The surface covered by the binder was a largely helical patch on an RNA-binding protein from Sulfolobaceae, where exposed hydrophobic side chains lay among polar and charged ones. The binder, a 94-residue minibinder, met it with its third and fourth helices and the loop between them.

Target sequence: MKLSNLSIIIFCHETENKDKILVALGDFFGSILKSSELIETKAEGHYGNSIEIIEYKLSGKNATEVANKIFNSFDYADLILLLSTLDERMEGSKLHLRIDKQRFIAEKKISLKDGDDIIKIIMSFKGKVTEQLKEELKQIANRNLHT

Starting binder sequence: MDFVEKGNALLAQFESNHRSKNYTAGAPEHRAVLAELRREAEGNELRQTAVKILTGIHLFVLAKGRKWDWELLGEMVAERNAELRRRDAEAARQ

All structures and binding effects described here were computed, and none was measured. Each variant was built on and compared with the parent sequence, meaning the best design up to that point.

The first edit, T49Q, replaced a threonine on binder helix 3 that rested against target Tyr76 and Ala77. The predicted interaction with the target benefited greatly, and the variant became the parent sequence. Gln49 kept both contacts, reached target Asp75 and hydrogen-bonded to the backbone of Tyr76 and Ala77. The longer side chain probably fitted this helix end more completely.

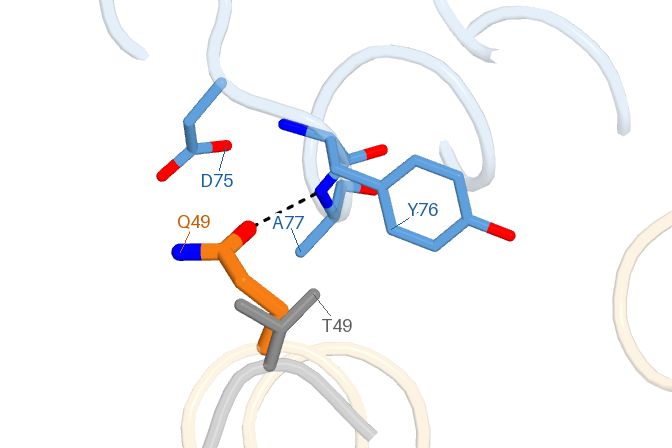
T49Q beside target Asp75, Tyr76 and Ala77, with the old side chain gray, the new one orange and target residues blue. Throughout, dashed lines are the polar contacts of just the one model drawn; the text goes by what most predictions agree on, which may be fewer bonds.

E83K reversed the charge of a helix 4 glutamate that lay against target Leu145. The modelling pointed to a large loss in affinity. Lys83 hydrogen-bonded to the backbone of Leu145, but binder Leu46 left that residue and binder Gln49 lost part of its hold, suggesting a less favorable seating of the helices.

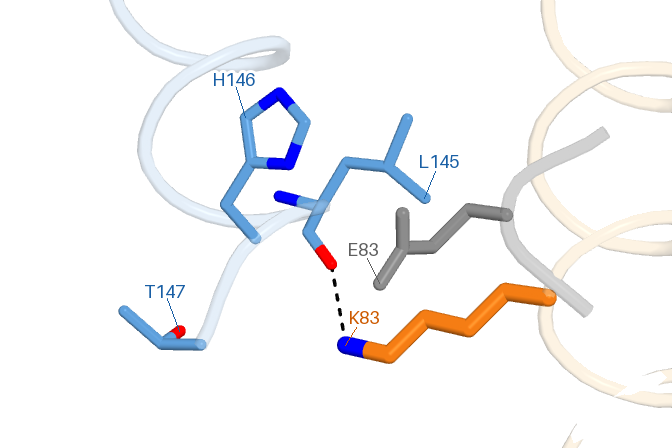
E83K near target Leu145, His146 and Thr147.

Q49W put tryptophan in place of the glutamine spanning target Asp75, Tyr76 and Ala77. Per the model, it probably lowered affinity. Trp49 touched only Tyr76 and made neither backbone hydrogen bond, so the bulky indole seemed a poor match for this site.

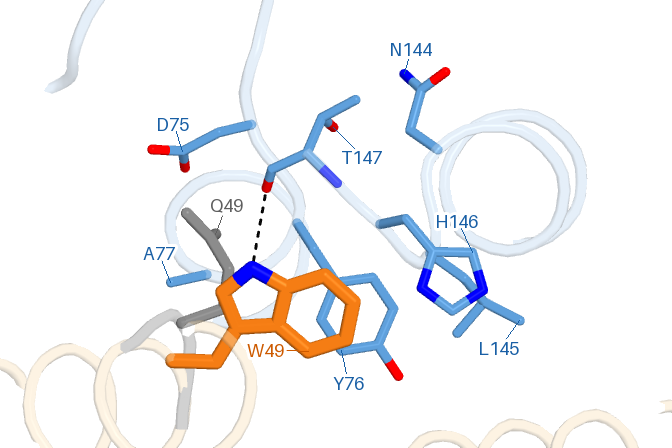
Q49W with target Asp75 to Ala77 and Asn144 to Thr147.

Q49Y+D69Y changed the same glutamine together with binder Asp69, a loop residue that touched target Ser84 and shared a backbone hydrogen bond with it. The computed interaction suffered badly. No reliable binding arrangement emerged, so the contacts offered no explanation, and the variant did not separate the two edits.

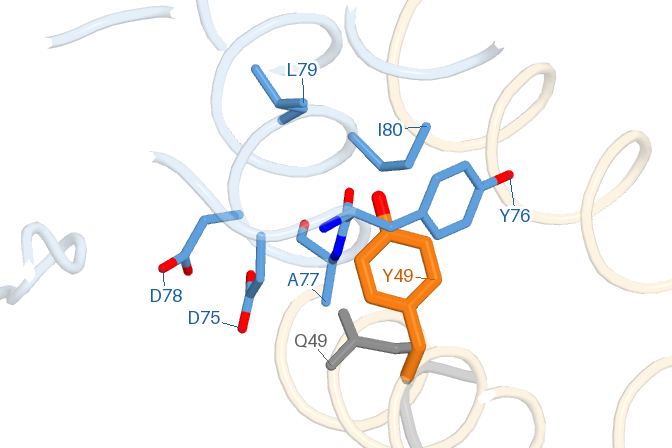
Q49Y, with the variant overlaid on the parent sequence's pose, beside target Asp75 to Ile80.

K52V+I53N altered two neighbors on binder helix 3. Lys52 formed salt bridges with target Asp75 and Asp78 and touched Ala77, while Ile53 sat against target Tyr76, Ala77 and Ile80. The prediction was a steep drop in affinity. The binder could not be placed with confidence, plausibly because it had both lost a paired charge and presented a polar amide to a hydrophobic surface.

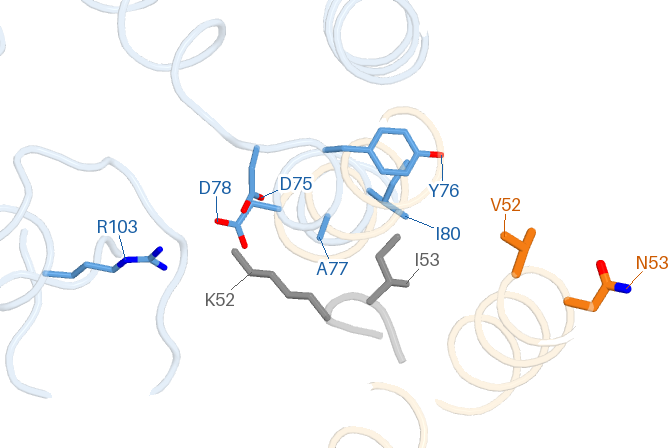
K52V+I53N overlaid on the parent sequence's pose, with target Asp75 to Asp78, Ile80 and Arg103.

K52Q changed only the lysine, whose charge lay near target Arg103 as well as the two aspartates. According to the model, it lowered affinity sharply. Gln52 still touched Ala77 and hydrogen-bonded to Asp75, but both salt bridges were gone. Pairing with the acids apparently mattered more than any repulsion from Arg103.

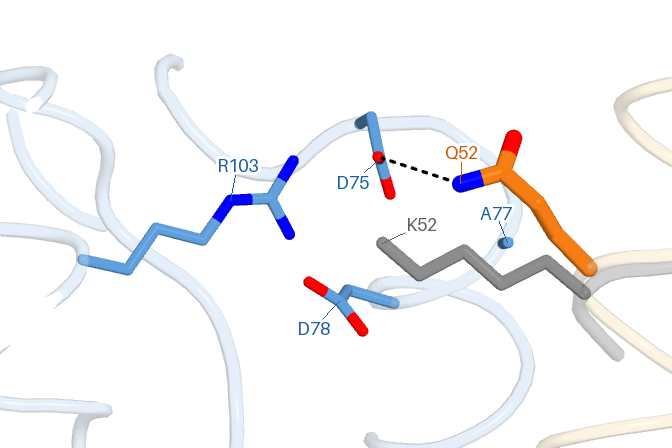
K52Q among target Asp75, Ala77, Asp78 and Arg103.

K52W exchanged the same salt-bridging lysine for a large aromatic residue. The modelled interaction suffered severely, and no dependable pose was found. Valine, glutamine and tryptophan all lacked a positive charge, the simplest inferred explanation for the results at this position.

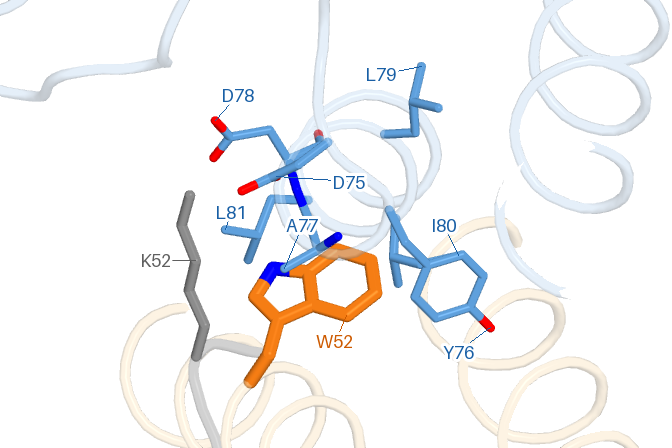
K52W overlaid on the parent sequence's pose, with target Asp75 to Leu81.

R87W replaced a helix 4 arginine that hydrogen-bonded to the backbone of target Leu145. The computed result was a probable loss in affinity. Trp87 found no lasting contact, and binder Leu46 slipped off Leu145. A long, flexible hydrogen-bond donor seemed to suit this edge better than a rigid ring.

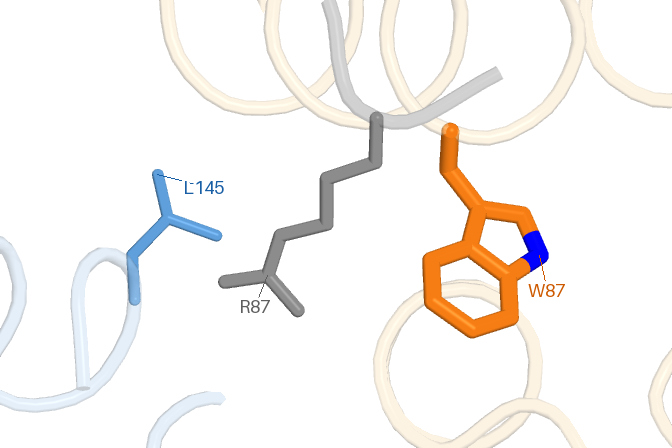
R87W near target Leu145.

M76L edited a helix 4 methionine that touched target Ile80 and Lys138 and made a backbone hydrogen bond to target Tyr76. Per the model, it boosted affinity considerably, and it joined T49Q in the parent sequence. Leu76 settled against target Ile80 and Leu83. Its branched side chain probably fitted this aliphatic patch well enough to outweigh a lost salt bridge between binder Glu75 and target Lys138.

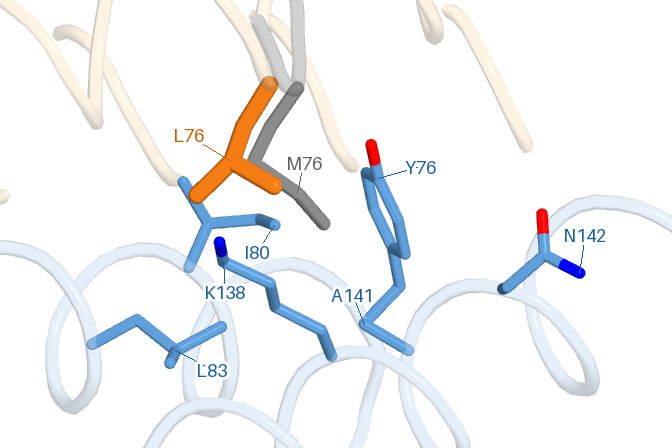
M76L with target Tyr76, Ile80, Leu83 and Lys138.

L72D placed an acid one helical turn away, where binder Leu72 leaned on target Leu83. The predicted interaction suffered heavily. The model settled on no convincing complex, most likely because a carboxylate is costly to bury against leucine.

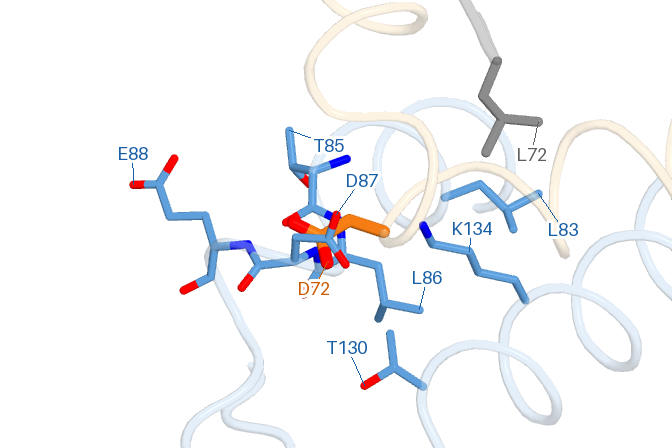
L72D overlaid on the parent sequence's pose, near target Leu83, Asp87, Glu88 and Lys134.

R66H+W68L changed the binder loop. Arg66 formed salt bridges with target Glu88 and Asp114, touched Thr85 and lay near Arg89, while Trp68 covered target Leu81, Ser84 and Thr85. The modelling suggested no real difference in affinity, and neither edit was kept. His66 made only a backbone hydrogen bond to Glu88, and Leu68 touched only Thr85. New packing, by binder Ile57 against Leu81 and binder Phe60 against Thr85 and Glu88, may have offset the losses.

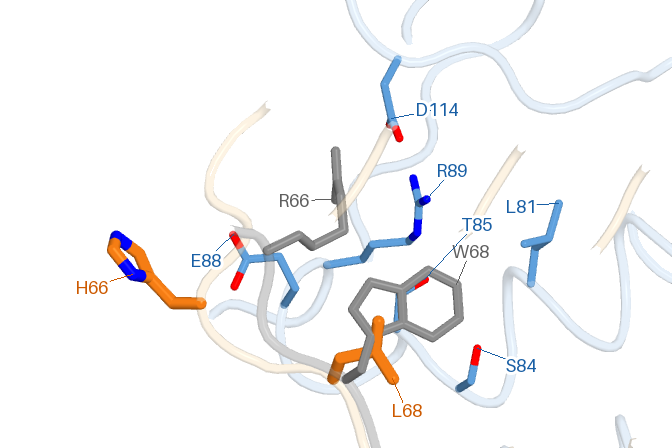
R66H+W68L with target Leu81, Ser84, Thr85, Glu88, Arg89 and Asp114.

W68I+R80M replaced the same tryptophan along with binder Arg80, which lay against target Tyr76 and Leu145. By the model's estimate, the pair probably raised affinity, and both edits entered the parent sequence. Ile68 only grazed target Ser84, and Met80 retained Tyr76 alone. Binder Leu46, Ile57 and Phe60 gained contacts with target Tyr76, Leu81 and Thr85, respectively. A smaller loop residue or an uncharged neighbor for the tyrosine may have let helix 3 sit closer, but neither edit was tested alone.

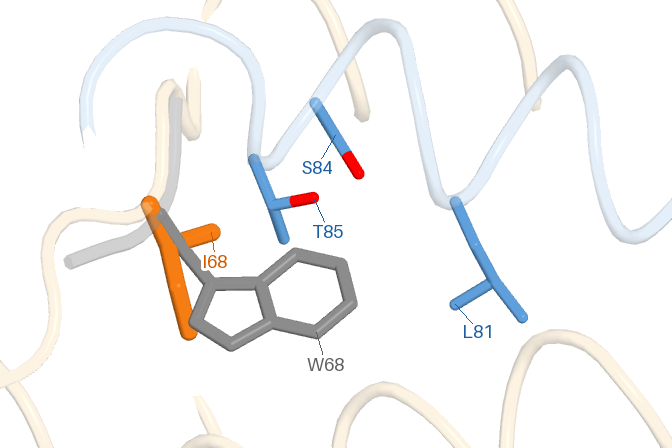
W68I beside target Leu81, Ser84 and Thr85.

I53V+M80L made conservative changes at binder Ile53, which touched target Tyr76, Ala77 and Ile80, and binder Met80, which also met Tyr76. The predicted interaction was essentially unaffected, and the parent sequence stood. Val53 gave up Tyr76 but held Ala77 and Ile80, while Leu80 stayed on the tyrosine. Both sites appeared to tolerate modest changes in hydrophobic shape.

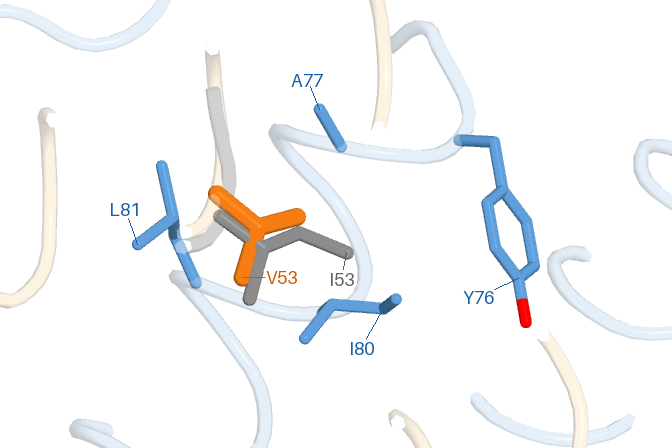
I53V with target Tyr76, Ala77, Ile80 and Leu81.

Q49Y, this time alone, replaced the glutamine that both touched and hydrogen-bonded to target Asp75, Tyr76 and Ala77. The prediction was little or no change in affinity, and glutamine was retained. Tyr49 lost the hydrogen bonds but packed against all three residues, as neither threonine nor tryptophan had, so coverage may have mattered most. The result also cast suspicion on D69Y in the earlier pair, although the parent sequence had since changed.

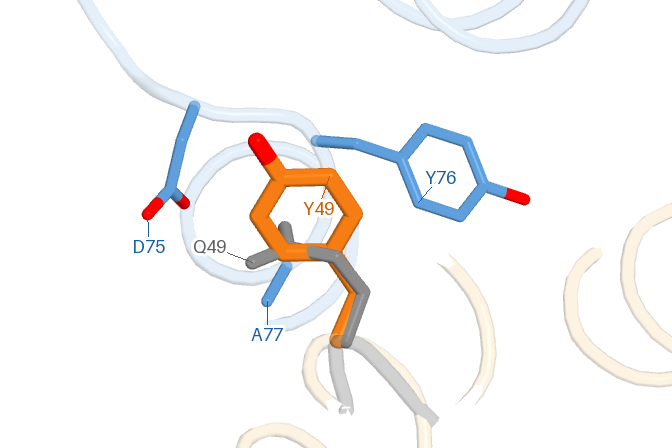
Q49Y beside target Asp75, Tyr76 and Ala77.

F60R+R66K edited binder Phe60, which rested on target Thr85, Glu88 and Arg89, and binder Arg66, which touched Glu88 and paired with target Asp114. Per the model, the edits probably did not alter affinity, and they were not carried forward. Arg60 kept Thr85 and formed salt bridges with both acids, though close to the like charge of Arg89. Lys66 scarcely reached Glu88, and binder Lys67 lost its backbone hydrogen bond to that residue, so gains and losses plausibly cancelled.

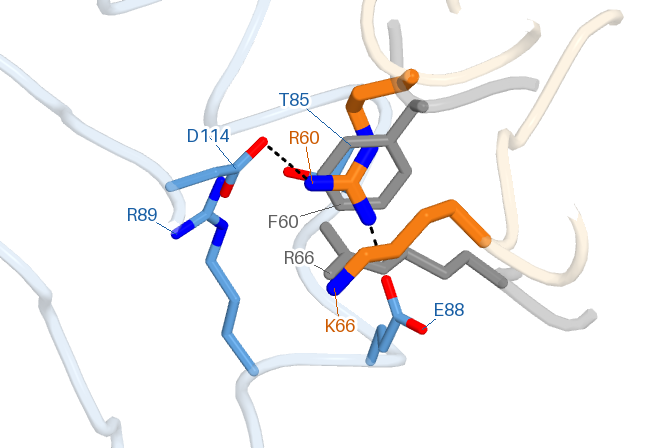
F60R+R66K with target Thr85, Glu88, Arg89 and Asp114.

The best design overall was T49Q+W68I+M76L+R80M. It had a confidently modelled interface and was predicted to bind far better than the starting design.

Final binder sequence: MDFVEKGNALLAQFESNHRSKNYTAGAPEHRAVLAELRREAEGNELRQQAVKILTGIHLFVLAKGRKIDWELLGELVAEMNAELRRRDAEAARQ

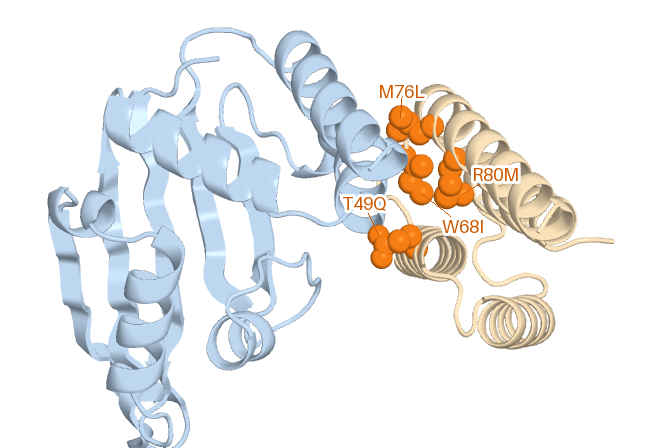
The final complex, with the target pale blue, the binder pale orange and side chains that differ from the start as orange spheres.

Taken together, the predictions favored a hydrophobic center with polar anchors around it. Target Tyr76, Ile80, Leu81 and Leu83 were best served by nonpolar side chains at binder positions 53, 57, 72, 76 and 80, with leucine clearly preferred to methionine at 76. Beside these, the models favored a residue at binder position 49 that spanned target Asp75 to Ala77, either glutamine or tyrosine, and a lysine at 52 to pair with target Asp75 and Asp78. They also favored keeping binder Glu83 and Arg87 at target Leu145 and, less certainly, binder Asp69 at target Ser84.

Binder positions 60, 66 and 68 were more forgiving, at least in the pairs tried, and 68 did not need an aromatic ring. The predictions argued against removing the charge at binder position 52, placing an acid at 72 or a lysine at 83, and introducing tryptophan at 49, 52 or 87.